Student: The target is a Mor transcription activator domain-containing protein from Acetobacter, possibly just one domain: MTISAPHTISWLVDAVGDDVALQFLESCAGQRLTVPMKADGSRLASLYGEDVARAICARHGGLHWFVPTCKSWRVAHYARMGMTVNEMAQRAGITFQGVHALLKSGGGRPPRERSVDPRQPDLF

The starting antibody Fv is: VH: DVQLVESGGGLVQPGGSRKLSCAASGFTFSSYYMHWVRQAPEKGLEWVAYITQDGSLKYYADTVKGRFTISRDNPKNTLFLQMTSLRSEDTAMYYCARKDVSSSTVVRGMDVWGAGTTVTVSS VL: DIQLTQSPASLAVSLGQRVTISCRASESLTFYGFNFLQWYQQKPGQPPKLLIYAASNLESGVPARFSGSGSGTDFSLNIHPVEEDDIAMYFCQQKLNNPLTFGGGTKLEIK

How does it sit?

Tutor: Every structure and binding outcome here is a computer prediction, not a measurement. Numbering runs sequentially along each chain; antibody residues are marked heavy or light, and all others are the target's.

Heavy Tyr33, Tyr50 and Tyr59 form hydrogen bonds across Thr84, Glu87, Gln90 and Arg91, while heavy CDR3 reaches Asp19 and Arg80. Aromatic rings in light CDR1 cover a nonpolar patch around Ala79, Met88 and Leu103, and light CDR3 lies along Thr84 to Asn86.

Student: Heavy Tyr50 hydrogen-bonds to Thr84 and Glu87. What would you expect heavy tyrosine 50 to asparagine to do to binding?

Tutor: Probably weaken it greatly, with no reliable pose predicted. Asparagine is polar, but likely too short to reach those partners.

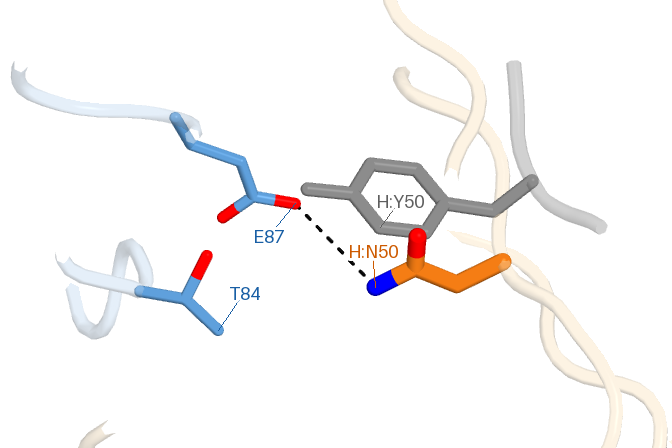
Heavy tyrosine 50 (gray) to asparagine (orange), with target Thr84 and Glu87 (blue). The close-ups each come from a single predicted structure, whose polar contacts are dashed; the description keeps to bonds found in a majority of the models.

Student: Heavy Thr52 grazes Glu87 and Arg91; light Phe31 rests on Ala79, Met88, Val99 and Leu103. Is heavy threonine 52 to glycine with light phenylalanine 31 to glutamine an upgrade?

Tutor: No, a large predicted downgrade, without a dependable pose. Glycine may loosen its loop, or glutamine may suit the nonpolar patch poorly.

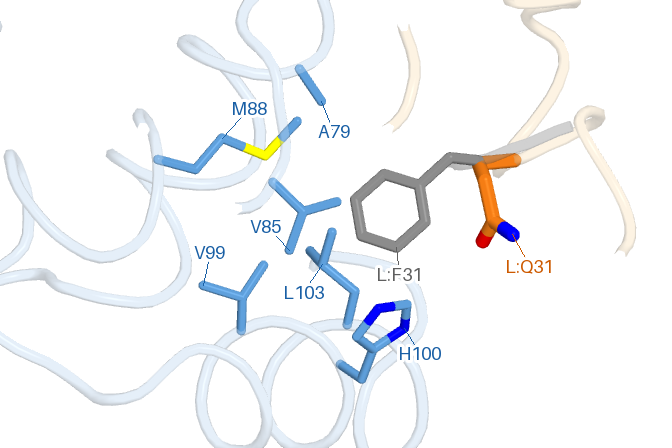
Light phenylalanine 31 to glutamine, overlaid on the earlier pose near target Met88 and Leu103.

Student: Light Tyr32 touches Ala76, Gly107 and Gly108; light Leu96 touches Val85 and bonds to its backbone. Does light tyrosine 32 to phenylalanine with light leucine 96 to arginine outperform the reference, our best so far?

Tutor: Yes, it is predicted to, and becomes the reference. Light Phe32 meets Val75, Ala76 and Ala79, while light Arg96 keeps the backbone bond and hydrogen-bonds to His100. Either the nonpolar packing or the added bond could be responsible.

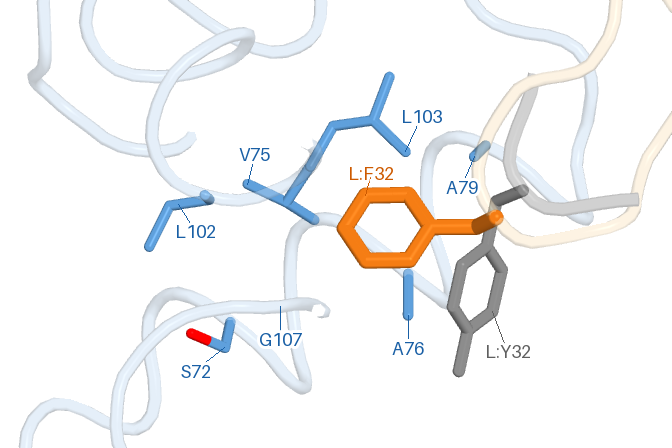
Light tyrosine 32 to phenylalanine, with target Val75, Ala76 and Ala79.

Student: Heavy Val106 leans on Arg80, and light Arg96 bonds to Val85 and His100. Classify the effect of heavy valine 106 to aspartate with light arginine 96 to phenylalanine.

Tutor: Predicted binding is sharply decreased. The His100 bond disappears, heavy Asp106 hardly reaches Arg80, and neighbouring heavy residues lose contacts. Either mutation may be to blame.

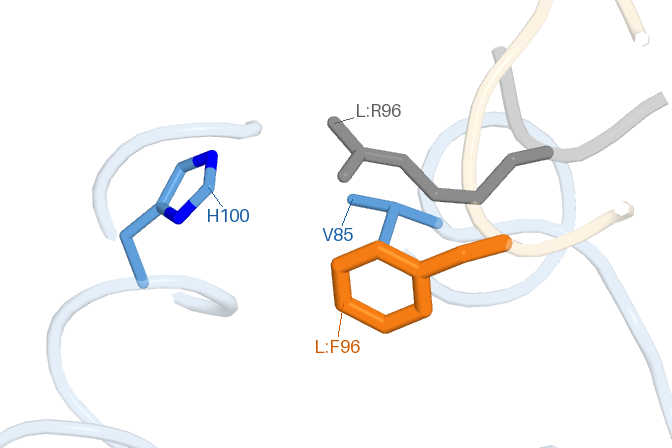
Light arginine 96 to phenylalanine, with target Val85 and His100.

Student: Light Asn98 hydrogen-bonds to Thr84 and, through its backbone, Asn86. What should light asparagine 98 to aspartate do to binding?

Tutor: Probably weaken it severely; no convincing pose is predicted. The shape hardly changes, so the new charge or lost hydrogen-bond donor likely matters.

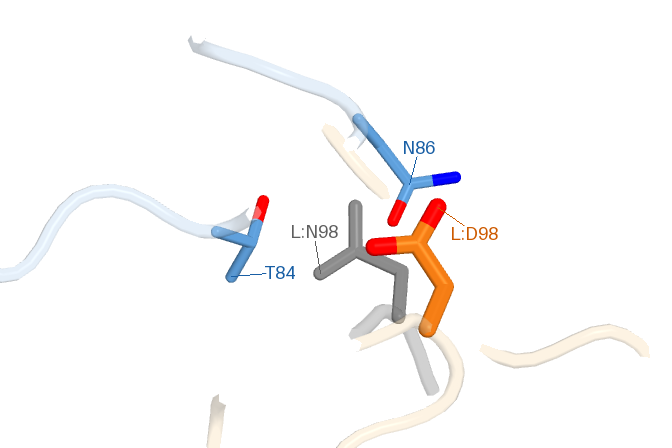
Light asparagine 98 to aspartate, overlaid on the earlier pose near target Thr84 and Asn86.

Student: Light Phe36 covers Ala79, Gly82 and Met88. Is light phenylalanine 36 to methionine an upgrade?

Tutor: No, a steep predicted downgrade, with the pose uncertain. A flexible chain, though nonpolar, apparently cannot replace the flat ring.

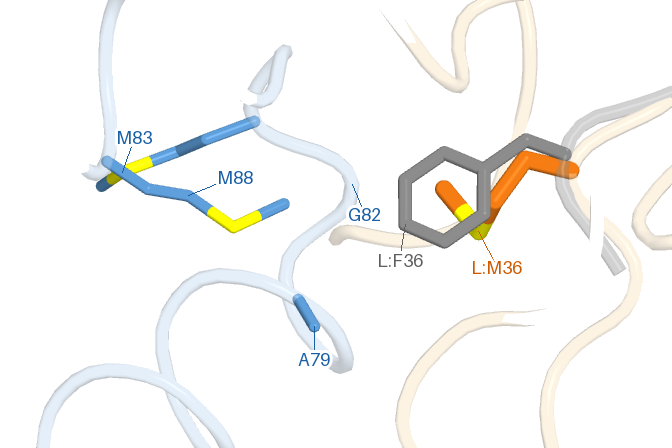
Light phenylalanine 36 to methionine, overlaid on the earlier pose near target Ala79, Gly82 and Met88.

Student: Heavy Ser103 hydrogen-bonds to Asp19 and, through its backbone, Arg80. Does heavy serine 103 to glutamate outperform the reference?

Tutor: No, it is predicted to underperform badly. Glutamate sits near the equally negative Asp19, the pose shifts, and nearby contacts with Met83 and Arg80 vanish, suggesting repulsion.

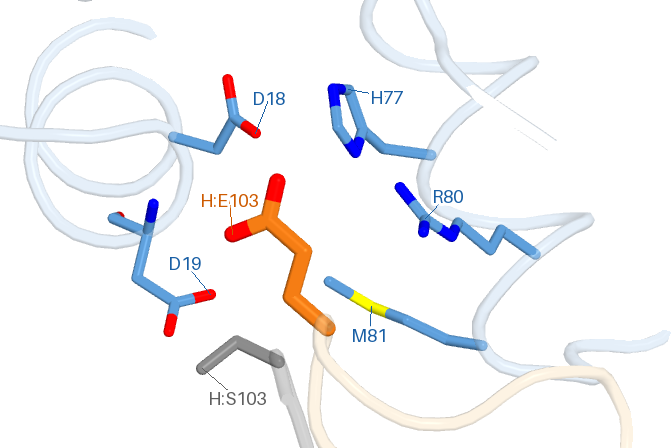
Heavy serine 103 to glutamate, with target Asp18, Asp19 and Arg80.

Student: From that same serine, bonded to Asp19 and Arg80, classify the effect of heavy serine 103 to phenylalanine.

Tutor: Predicted binding is increased, making this candidate the reference. The backbone bond survives, and the ring nestles against Asp18, Asp19, Leu22, His77, Arg80 and Met81. Broad packing seems to outweigh serine's bond to Asp19.

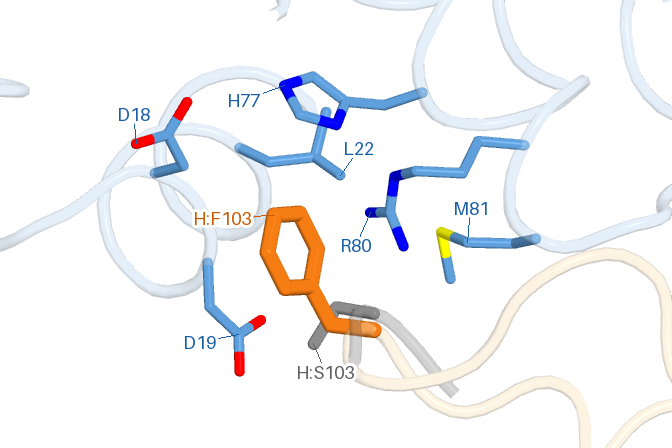
Heavy serine 103 to phenylalanine, with the old binder overlaid on the new pose near target Leu22 and His77.

Student: Light Phe31 now touches Val85, Met88, Val99, His100 and Leu103; light Asn98 touches Thr84 and Asn86. What do you expect from light phenylalanine 31 to arginine with light asparagine 98 to tyrosine?

Tutor: Probably much weaker binding, with no trustworthy pose predicted. Arginine may put charge on a nonpolar surface, or tyrosine may crowd a snug site.

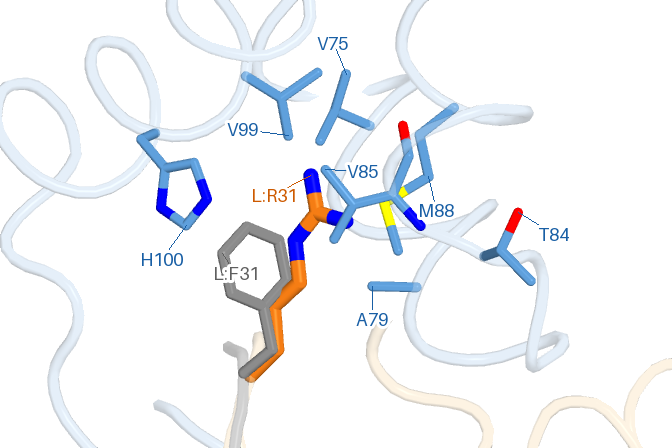
Light phenylalanine 31 to arginine, overlaid on the earlier pose near target Val85 and Met88.

Student: Light Phe31 has those same contacts, and light Lys95 only skims Gly82, Met83 and Thr84. Is light phenylalanine 31 to leucine with light lysine 95 to glutamine an upgrade?

Tutor: Yes, a predicted upgrade, and the new reference. Light Leu31 touches His100 and Leu103, light Gln95 hydrogen-bonds to Gly82's backbone, and light Phe32 gains Ile3. A smaller nonpolar residue, the removed charge or the new bond could each help.

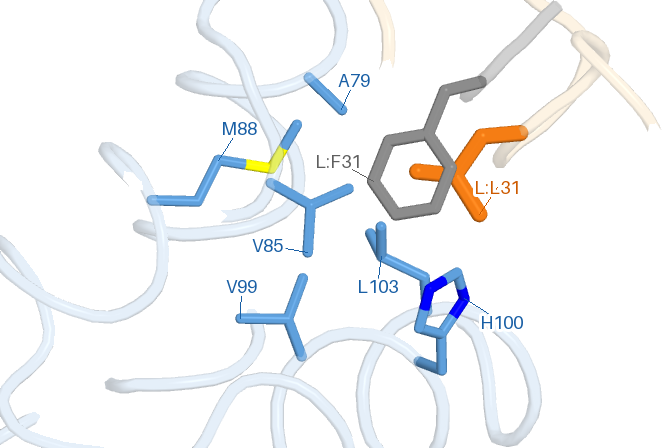
Light phenylalanine 31 to leucine, with target His100 and Leu103.

Student: Light Phe32 now contacts Ile3, Ala76, Leu103, Gly107 and Pro110. Does reverting light phenylalanine 32 to tyrosine outperform the reference?

Tutor: No, predicted performance is on par, so phenylalanine stays. Tyrosine hydrogen-bonds to Gly107's backbone, perhaps merely replacing a bond to water. This hints that light Arg96 drove the earlier paired gain, though the surroundings now differ.

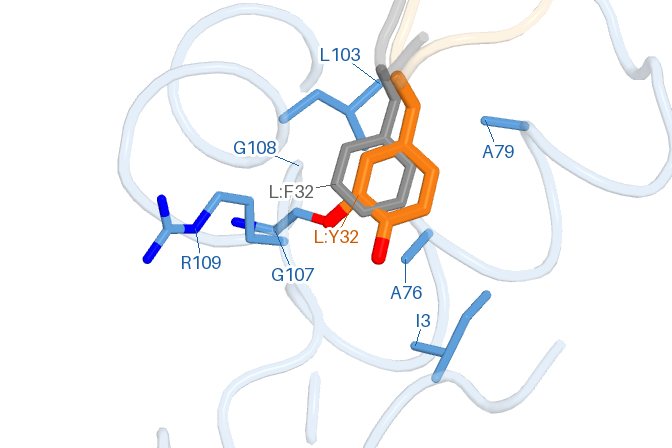
Light phenylalanine 32 to tyrosine, with target Ile3, Ala76 and Gly107.

Student: Light Tyr53, in the framework, has no lasting target contact. Classify the effect of light tyrosine 53 to tryptophan.

Tutor: Predicted binding is essentially unchanged, and the reference stands. Tryptophan makes no stable contact either, probably lying outside the interface.

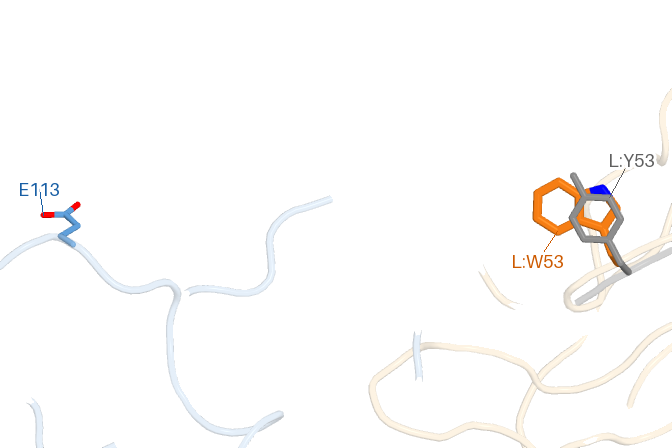
Light tyrosine 53 to tryptophan, with target Glu113.

Student: Heavy Val106 touches Arg80, and light Phe32 the patch around Ala76 and Leu103. What should heavy valine 106 to glutamate with light phenylalanine 32 to isoleucine do to binding?

Tutor: Probably nothing, by prediction, so neither is kept. Glutamate still lies against Arg80, and isoleucine meets Ala76, Ala79 and Leu103. Both seem to preserve enough packing, although opposing effects could cancel.

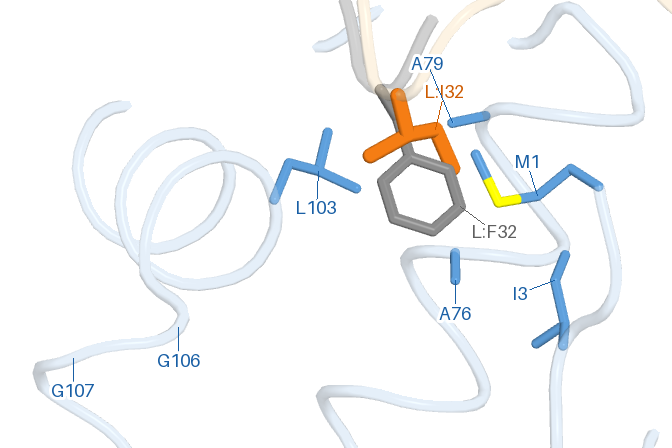
Light phenylalanine 32 to isoleucine, with target Ala76, Ala79 and Leu103.

Student: Light Tyr53 lacks a steady partner, while light Gln95 bonds to Gly82. Is light tyrosine 53 to arginine with light glutamine 95 to threonine an upgrade?

Tutor: No, more of a predicted sidegrade, and the reference stays. Arginine finds no partner and threonine loses the Gly82 bond, which may therefore matter little.

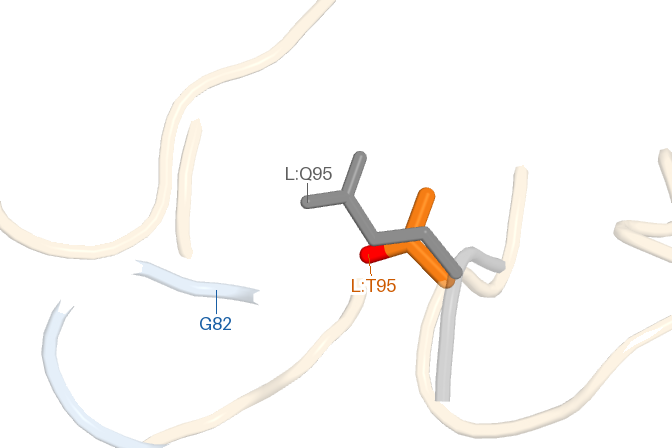
Light glutamine 95 to threonine, with target Gly82.

Student: Does light glutamine 95 to valine, replacing only that Gly82 partner, outperform the reference?

Tutor: No, it is predicted to be on par, so glutamine remains. Valine only brushes Gly82, Met83 and Thr84. The bond looks dispensable, so the earlier gain may reflect light Leu31 or removal of the lysine.

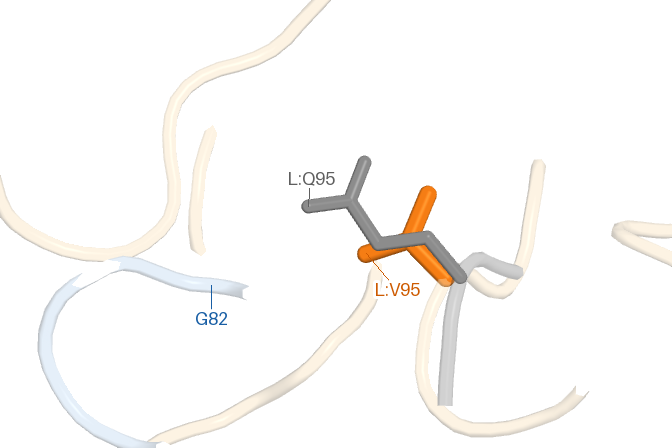
Light glutamine 95 to valine, with target Gly82.

Student: Heavy Val107 touches Gly82 and shares a backbone bond with Arg80; light Asn97 rests on Phe96. Classify the effect of heavy valine 107 to tyrosine with light asparagine 97 to arginine.

Tutor: Predicted binding is greatly decreased. Either larger side chain might crowd the interface, but without a credible pose, contacts cannot settle it.

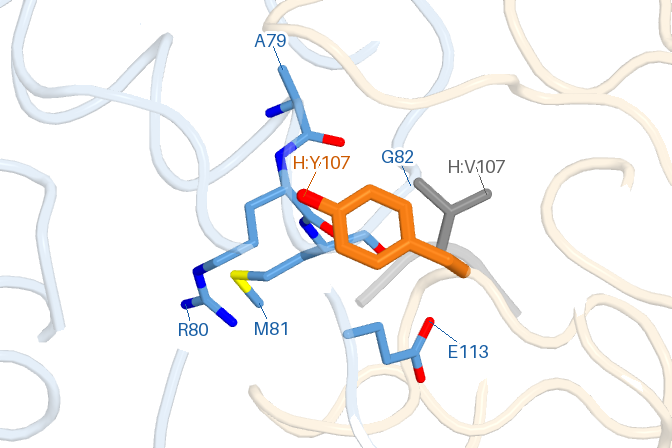
Heavy valine 107 to tyrosine, overlaid on the earlier pose near target Arg80 and Gly82.

Student: Which candidate is best overall?

Tutor: The one carrying heavy Phe103 and light Leu31, Phe32, Gln95 and Arg96. It has a confidently modelled interface and far better predicted binding than the start: VH: DVQLVESGGGLVQPGGSRKLSCAASGFTFSSYYMHWVRQAPEKGLEWVAYITQDGSLKYYADTVKGRFTISRDNPKNTLFLQMTSLRSEDTAMYYCARKDVSFSTVVRGMDVWGAGTTVTVSS VL: DIQLTQSPASLAVSLGQRVTISCRASESLTLFGFNFLQWYQQKPGQPPKLLIYAASNLESGVPARFSGSGSGTDFSLNIHPVEEDDIAMYFCQQQRNNPLTFGGGTKLEIK

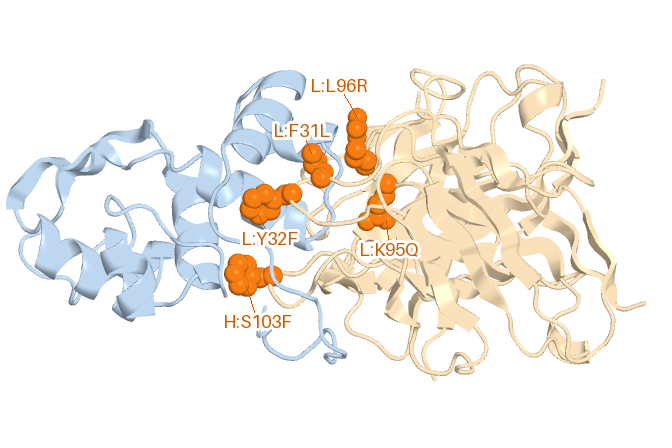
The final complex, with the target pale blue, the antibody pale orange and mutated side chains as orange spheres.

Student: What does this target want from a binder?

Tutor: The predictions favor heavy-chain tyrosines hydrogen-bonding around Glu87, notably heavy Tyr50, and a small neutral amide at light 98 beside Thr84 and Asn86. They favor aromatic rings at light 36, over Ala79 and Met88, and at heavy 103, against Leu22 and His77. With less certainty, since these come from paired mutations, they favor a nonpolar light 31 and arginine at light 96. Light 32, 53 and 95 accept several side chains.

They argue against negative charge at heavy 103 or light 98, shortening heavy 50, removing the ring at light 36, and enlarging heavy 107 and light 97 together.